# Fitting a minibinder to pyridoxine 5'-phosphate synthase

The starting design is a 93-residue minibinder that lays its second and third helices against pyridoxine 5'-phosphate synthase from Alphaproteobacteria, with its C-terminal tail running along the surface beside them. All structures and binding outcomes here are computed, not measured.

Target sequence: MSRYIKLGVNIDHVATLRNARGGNYPNVVQSAKVAEQSGADSITVHIREDRRHINETDLENLLDTINVPLNLEIAAKEETVAIALKNQPKSVCFVPENRQEITTEGGLDVKKNFNHLKQMIDPMLKTDIKISLFIDPSEEQLYATKDLGVNTIELHTGAYANAFEKNIDLEFELNRLQSSAMLAEDLSLNCHAGHGLNFENVVSIAKIKNILELNIGHFIIADSIFNGLQNSIQKMKNIINEASK

Starting design: MLEFDNVTDEMSLEEQAAKIAAYAKAIKDQKGEMTPEEYAAHRRELRRLYEKYEQAVDSAGDDDEDEALLEALLVAVARNILGDNDDLLHHHH

The predicted pose of the binder on its target:
Amino acid sequence: MSRYIKLGVNIDHVATLRNARGGNYPNVVQSAKVAEQSGADSITVHIREDRRHINETDLENLLDTINVPLNLEIAAKEETVAIALKNQPKSVCFVPENRQEITTEGGLDVKKNFNHLKQMIDPMLKTDIKISLFIDPSEEQLYATKDLGVNTIELHTGAYANAFEKNIDLEFELNRLQSSAMLAEDLSLNCHAGHGLNFENVVSIAKIKNILELNIGHFIIADSIFNGLQNSIQKMKNIINEASK
Amino acid sequence: MLEFDNVTDEMSLEEQAAKIAAYAKAIKDQKGEMTPEEYAAHRRELRRLYEKYEQAVDSAGDDDEDEALLEALLVAVARNILGDNDDLLHHHH
Repeated sequence: MSRYIKLGVNIDHVATLRNARGGNYPNVVQSAKVAEQSGADSITVHIREDRRHINETDLENLLDTINVPLNLEIAAKEETVAIALKNQPKSVCFVPENRQEITTEGGLDVKKNFNHLKQMIDPMLKTDIKISLFIDPSEEQLYATKDLGVNTIELHTGAYANAFEKNIDLEFELNRLQSSAMLAEDLSLNCHAGHGLNFENVVSIAKIKNILELNIGHFIIADSIFNGLQNSIQKMKNIINEASK
Repeated sequence: MLEFDNVTDEMSLEEQAAKIAAYAKAIKDQKGEMTPEEYAAHRRELRRLYEKYEQAVDSAGDDDEDEALLEALLVAVARNILGDNDDLLHHHH
């Protein structure tokens, strides 16, 4: 029996392009609707402190318009947590935005920032918002995440993506992800994955049985410049579905 | 046929981005002198170079400076490949 892996599409770079061009195109909300219609199971956007991608108006319009869950990425800051609490997206993923928050691999350093993260997360645990953390595929970070009372992780696939591109240490990095997904199940953590995934390297990740959702952004938006957003998402969805059989 | 110097791993990320952006501009500027097959081949190569650059940025482990380079390149490529109100947002049939 085949399983279904959800596809979360991050559309931040639609907003980046709109901001750089200075007009209305590409339209962020319309892009989210096209993504939804093309097979995205969720829409991911990151509201940064500097608003480099989306702004609060974009967030409000997205929430009023899309039917799939919105996954809001934020730093663990009072302002961005307040925005999440005000808007009540279906999910929030905590991501690093500065060097104090990030590991050398690129995930959120949960253990180093445990007390601060707990302070920011605790008021959100009383809401219906599903909370995840974007972390390295390491036991240390998974245990720290469990200790925060968070029930979902997103495994940082960047080291795997680099190993795939360079064809160096690929099996090692894939095994790290597989082992982390197994540990997540043992800890009763829902396991997502993302970062650096493309049409080729996503295949092995989609075969990891404990991964429930893949979040892909940069690659899809860049491909859509050449091939159109609908085509890019449909192709990614087909590859994931075929690989998860 | 349009010639393009290779992008190498020895180049800085800024040098790599500049070469890719220049290629995107050259493709646009010379489109009228290409067959449809030549244009398609250059677009595929540009896409490949962009994808490789994106992976190189991710591997560097830096966040704001390298992301800004990637975003600037995305804008430059989009400017040369898309029209002003291009079909990125339209449904394909």

The binder's helix 2 follows the target helix carrying H218, F219, A222, D223 and F226. Helix 3 presents a hydrophobic face to target L17, A20 and I225, and its E67 and E71 form salt bridges with target R52. The tail reaches target R21, Y25 and P26. Below, residues belong to the binder unless marked as the target's.

## 1. V77W

Is the V77W mutant predicted to be a stronger binder?

Result: No, it is predicted to be far weaker than the start. V77, on helix 3, rests against target F226, and with tryptophan there the binder cannot be placed reliably. The large indole ring probably does not fit a space that suits valine.

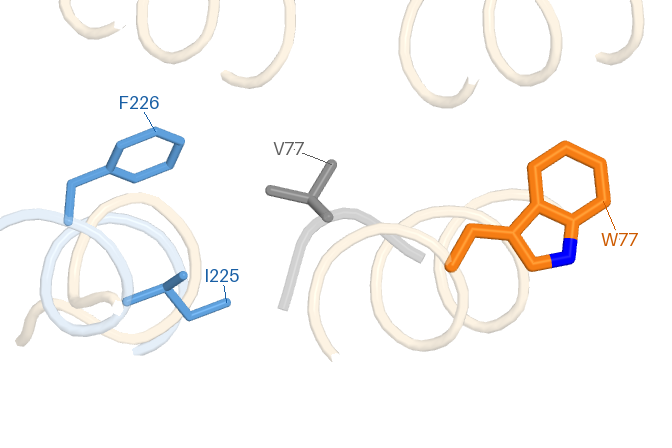
V77W laid onto the earlier pose, with the old side chain gray, the new one orange and target I225 and F226 blue. Dashes in these pictures mark polar contacts in a single prediction; the description keeps to bonds found in a majority of the models.

## 2. E51P

Good or bad for predicted binding: E51P?

Result: Very bad. E51, on helix 2, hydrogen-bonds to target N198 and lies against target F219, while the mutant has no dependable docking position. Proline lacks the backbone NH that a helix relies on, so it may distort the helix as well as remove those contacts.

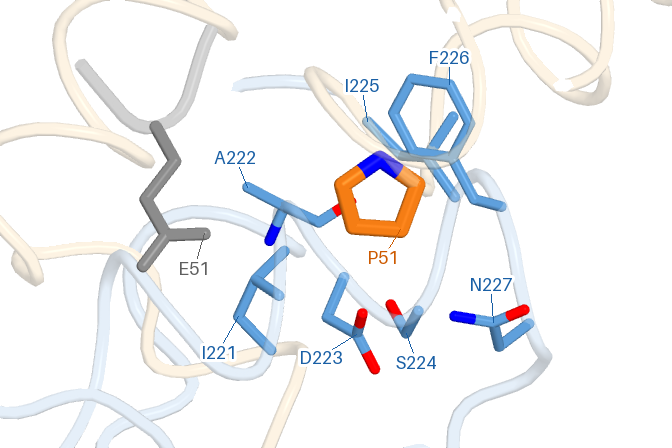
E51P overlaid on the earlier pose, with target residues I221 through N227.

## 3. R43I and L46S

In the model, do R43I and L46S tighten or loosen the complex?

Result: They loosen the modelled complex greatly. Both original residues engage target F226 from helix 2: R43 hydrogen-bonds to its backbone and L46 leans on it. The mutant's placement is uncertain. Losing this hold on F226 is a plausible cause, though neither edit can be singled out.

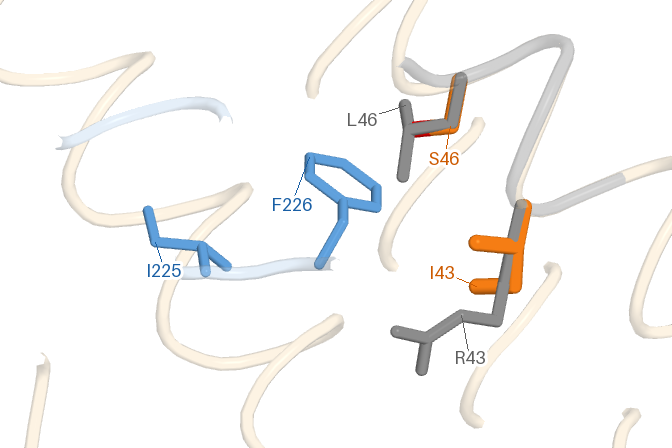
R43I and L46S on the earlier pose, beside target I225 and F226.

## 4. L46F and E51G

Is the mutant with L46F and E51G expected to bind more strongly?

Result: No, it is expected to bind far more weakly. No trustworthy arrangement emerges, and the start remains the best design so far. Phenylalanine may crowd target F226, while glycine gives up the side chain that meets target N198 and F219 and tends to destabilize helices.

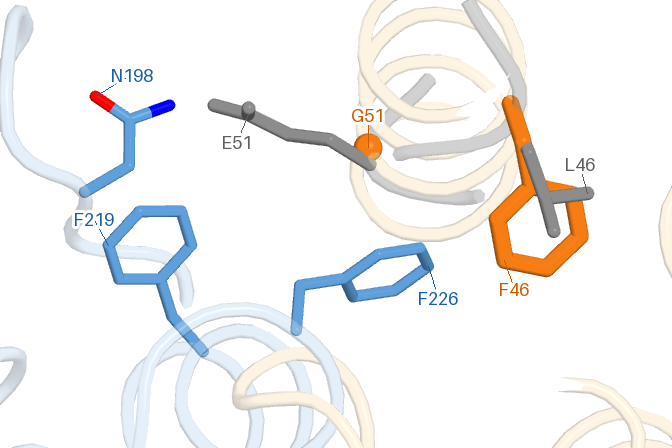
L46F and E51G on the earlier pose, with target N198, F219 and F226.

## 5. E51M and S59A

Are E51M and S59A good or bad for predicted binding?

Result: Very good, and this mutant becomes the best design so far. M51 gives up the hydrogen bond to target N198 but spreads across target F219, A222 and D223. Further along helix 2, A59 only grazes target N162, to which serine hydrogen-bonds. E54 also loses its bond to the backbone of target F219.

The design improves despite losing hydrogen bonds. Methionine probably covers this partly hydrophobic patch better, and it removes a negative charge near target D223. Alanine favors helices and may contribute too.

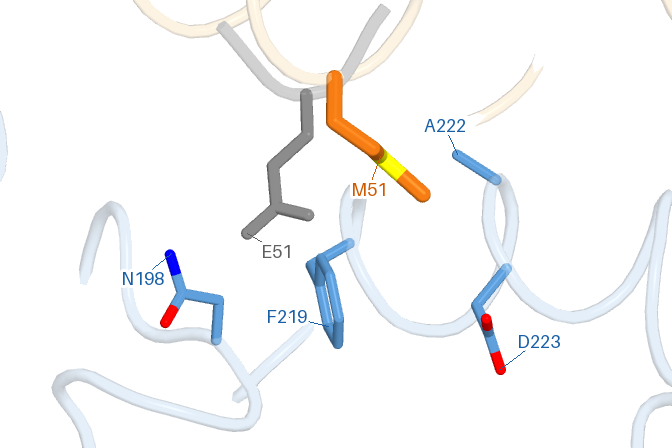
E51M among target N198, F219, A222 and D223.

## 6. A59D and E71Y

Do A59D and E71Y tighten or loosen the modelled complex?

Result: They loosen it sharply in the model, leaving no well-defined binding position. Beforehand, A59 brushes target N162, and E71 on helix 3 touches target T16 and pairs with target R52. Tyrosine cannot make that salt bridge, and aspartate is a poor helix former, so either edit could be responsible.

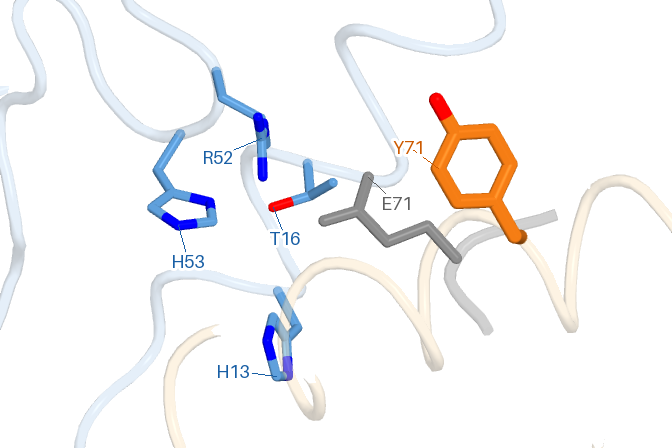
E71Y with target H13, T16, R52 and H53.

## 7. M51V

Does M51V make a stronger binder in the prediction?

Result: No, predicted binding is much weaker. V51 still meets target F219 but no longer reaches target A222 or D223. On helix 3, L74 also loses target L17, A222 and I225. Hydrophobicity alone seems insufficient at position 51: short, branched valine lacks methionine's reach and flexibility.

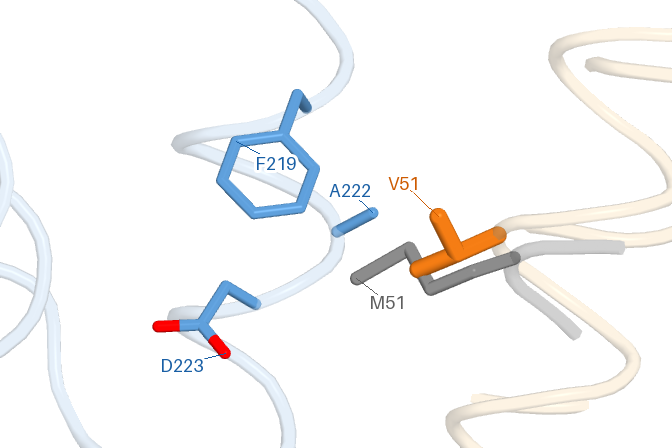
M51V beside target F219, A222 and D223.

## 8. D86N and L88G

Good or bad for computed binding: D86N with L88G?

Result: Bad. In the tail, position 86 merely trades a faint contact with target R21 for faint ones with target Y25 and P26. L88, by contrast, nestles against target P26, S224 and I225 and shares a backbone hydrogen bond with target L229, while G88 holds no lasting contact. That lost anchor is the likelier cause, although the edits are not tested apart.

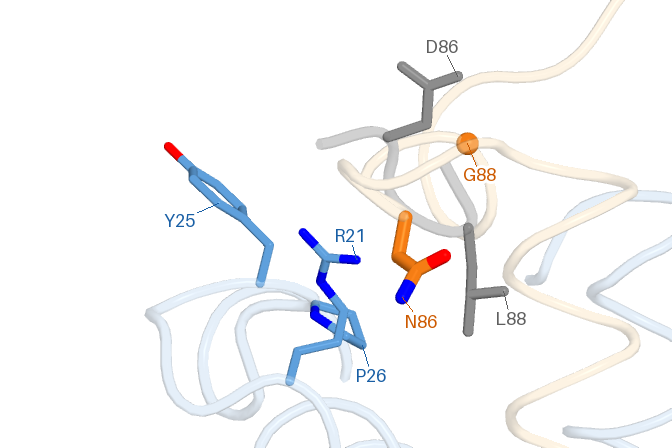
D86N and L88G, with the old binder laid onto the new pose near target R21, Y25 and P26.

## 9. Y50L and M51Q

Is the modelled complex tighter or looser with Y50L and M51Q?

Result: It is predicted to be far looser, with no reliable placement of the binder. Y50, on helix 2, hydrogen-bonds to target H218 and lies against it and target A222. Leucine has neither the ring nor the hydroxyl, and glutamine returns a polar group to the patch that M51 covers. Both changes may hurt.

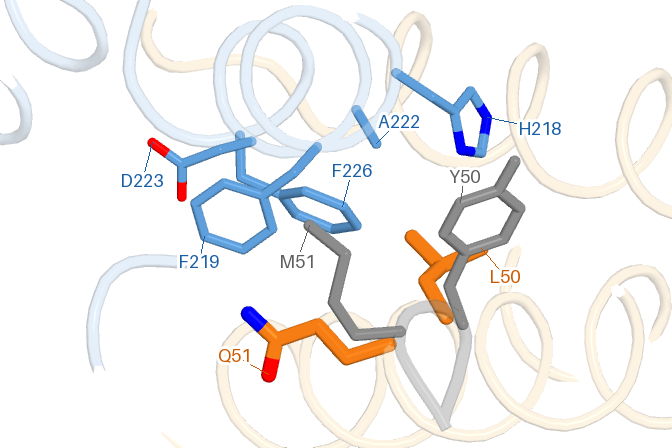
Y50L and M51Q on the earlier pose, with target H218, F219, A222, D223 and F226.

## 10. R43Y

Is the R43Y mutant a stronger binder in the model?

Result: No, it is predicted to be weaker. Y43 keeps the hydrogen bond to the backbone of target F226 and adds close contact with that residue, so the local picture does not explain the decline. Elsewhere, Y50 shifts from target H218 to F226, Q55 gains target N198, and D58 loses its hydrogen bond to target H195. Helix 2 may be sitting less comfortably.

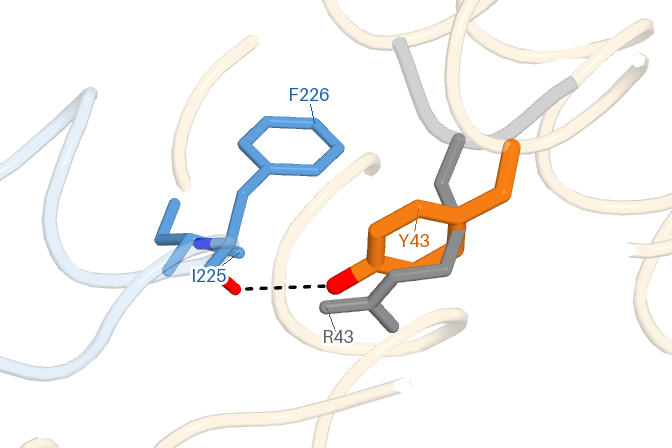
R43Y next to target I225 and F226.

## 11. A68R and D86M

Are A68R and D86M good or bad for modelled binding?

Result: Good, and both edits join the best design so far. Where D86 only skims target R21, M86 settles against target R21 and P26. The tail rearranges, losing some contacts while L89 gains target S224 and I225 and a backbone hydrogen bond to target L229.

On helix 3, A68 has no stable partner, and R68 brings a positive charge near target R52, which would normally repel it. Methionine therefore looks like the more helpful edit, but no mutant isolates it.

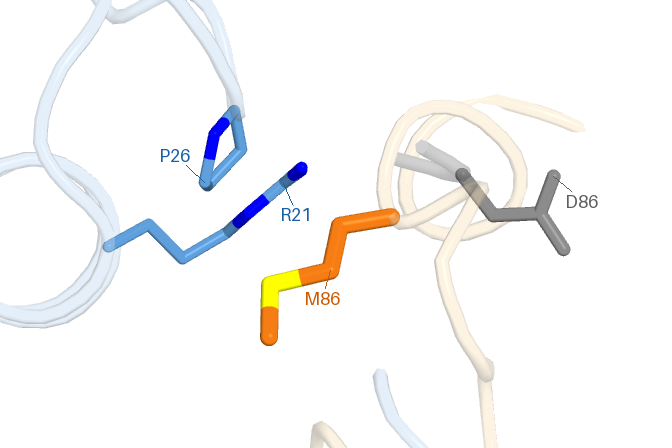
D86M with target R21 and P26.

## 12. Y50H

In the model, does Y50H tighten or loosen the complex?

Result: It loosens the modelled complex considerably. H50 loses tyrosine's hydrogen bond and contact with target H218 and only brushes target A222 and F226. Q55, D62 and L70 also part from target E165, I102 and H218, respectively. The smaller, more polar ring apparently cannot fill tyrosine's place.

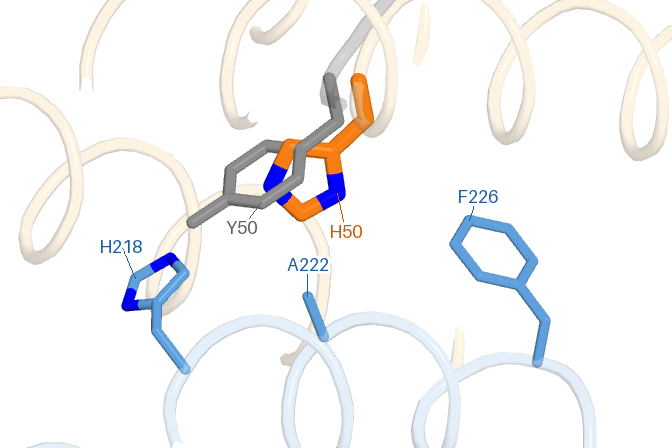
Y50H with target H218, A222 and F226.

## 13. A78V and D87M

Do A78V and D87M give a stronger predicted binder?

Result: No, a far weaker one, whose position on the target is unresolved. A78, on helix 3, tucks against target L17 and I225, and D87 in the tail rests on target Y25. Valine may be too bulky for alanine's niche, though the tail edit could also matter.

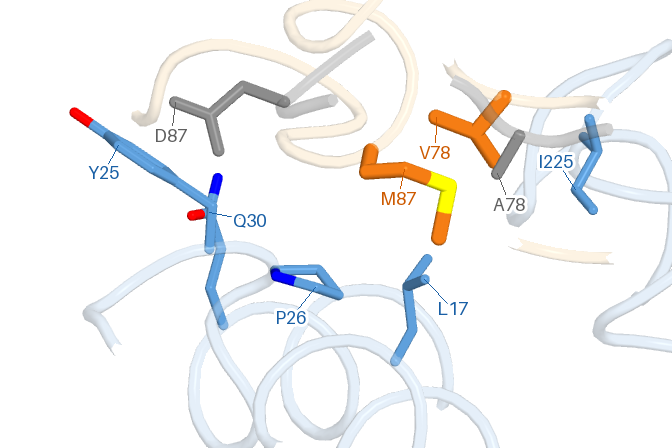
A78V and D87M with target L17, Y25, P26, Q30 and I225.

## 14. H90Q

Good or bad for predicted binding: H90Q?

Result: Neither, and the edit is not kept. H90, in the tail, touches target Q30, S31 and V34 and hydrogen-bonds to that serine. Q90 makes no persistent contact, which suggests that these interactions are dispensable or offset elsewhere. Y50 also lets go of target H218 as E54 gains a hydrogen bond to it, so losing that tyrosine bond is not always costly.

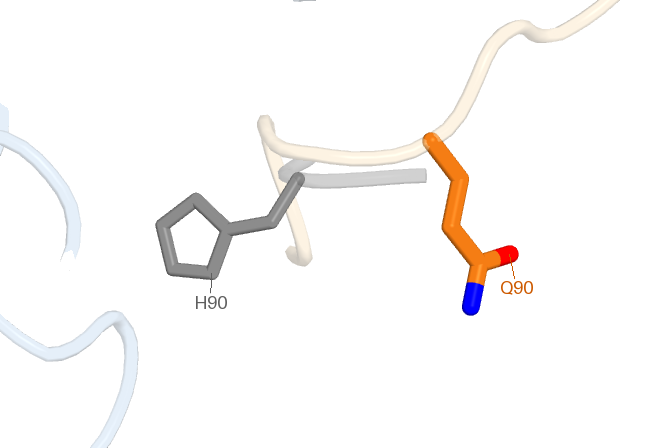
H90Q, with the old binder laid onto the new pose and no target residue close enough to draw.

## 15. L46I

Does L46I tighten or loosen the computed complex?

Result: Neither; predicted binding is about the same, and L46 stays. Isoleucine meets target F226 just as leucine does, while the tail exchanges some contacts for others. A similarly sized aliphatic side chain seems to serve equally well.

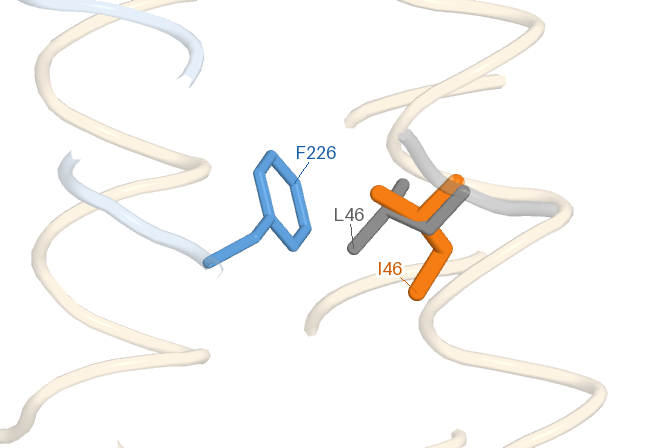
L46I beside target F226.

## 16. L70T

Is the L70T mutant expected to be a stronger binder?

Result: No, it is expected to be weaker. T70, on helix 3, still touches target H218, but Y50 loses that residue and D58 loses its hydrogen bond to target H195. New contacts, including a salt bridge from D63 to target R99, do not make up the difference. Small, polar threonine may support both the helix and the surrounding packing less well.

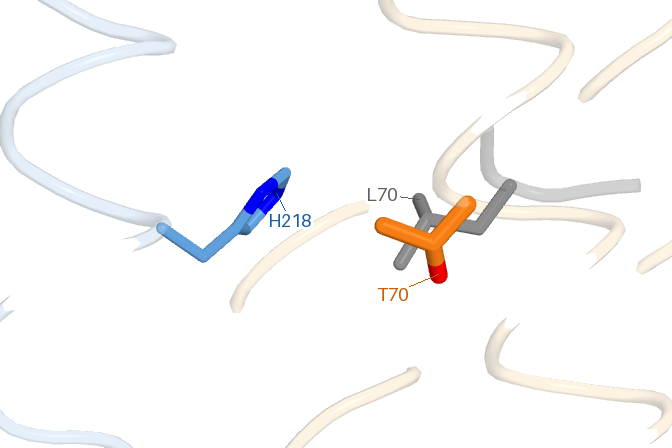
L70T beside target H218.

## 17. D5P

Is D5P good or bad for predicted binding?

Result: Good, and the edit is carried forward. Position 5 lies in an N-terminal loop and has no sustained target contact with either side chain. Elsewhere, V77 gains target I225, N85 hydrogen-bonds to target R21 and L88 reaches target L17, while D87 and L89 lose contacts. Proline may stiffen the loop, but no direct contact explains the gain.

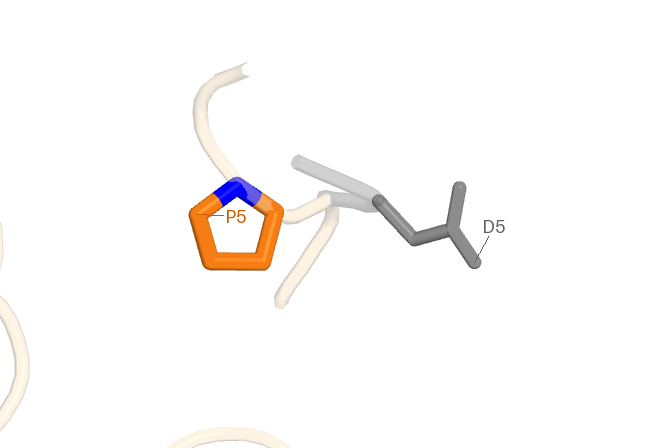
D5P, with no target residue near enough to draw.

## The overall best design

The best design carries D5P, E51M, S59A, A68R and D86M. It is predicted to bind far better than the start, with a confidently modelled interface.

Final sequence: MLEFPNVTDEMSLEEQAAKIAAYAKAIKDQKGEMTPEEYAAHRRELRRLYMKYEQAVDAAGDDDEDERLLEALLVAVARNILGDNMDLLHHHH

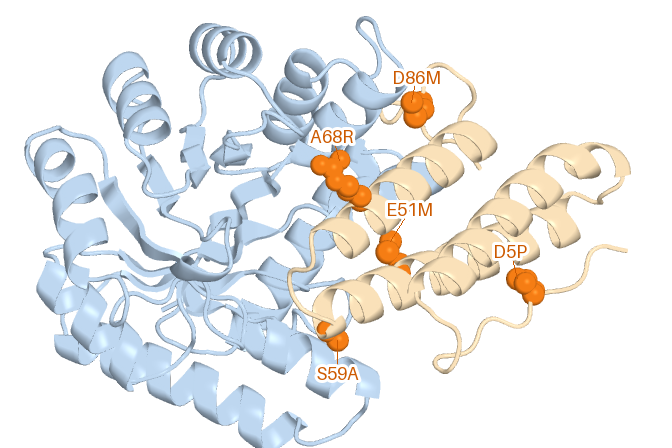
The whole final complex, with the target pale blue, the binder pale orange and the side chains that differ from the start as orange spheres.

## What this target wants from a binder

The predictions favor close, largely hydrophobic coverage of the target helix running from H218 to F226. On binder helix 2, that means long, flexible methionine at 51, tyrosine at 50, leucine or isoleucine at 46, and arginine over tyrosine at 43. On helix 3, they favor leucine over threonine at 70 and compact residues at 77 and probably 78, with L74 spanning target L17, A222 and I225.

Around this core, the best model keeps salt bridges from R47 to target D223 and from E71 to target R52. The tail appears to benefit from hydrophobic side chains at 86 and 88, though that evidence comes from paired edits. Away from the interface, proline is preferred to aspartate at 5.

The predictions argue against proline or valine at 51, histidine at 50 and a bulky ring at 77. They also disfavor the paired edits that replace both R43 and L46 beside target F226, remove the charge at 71 or strip away the side chain at 88.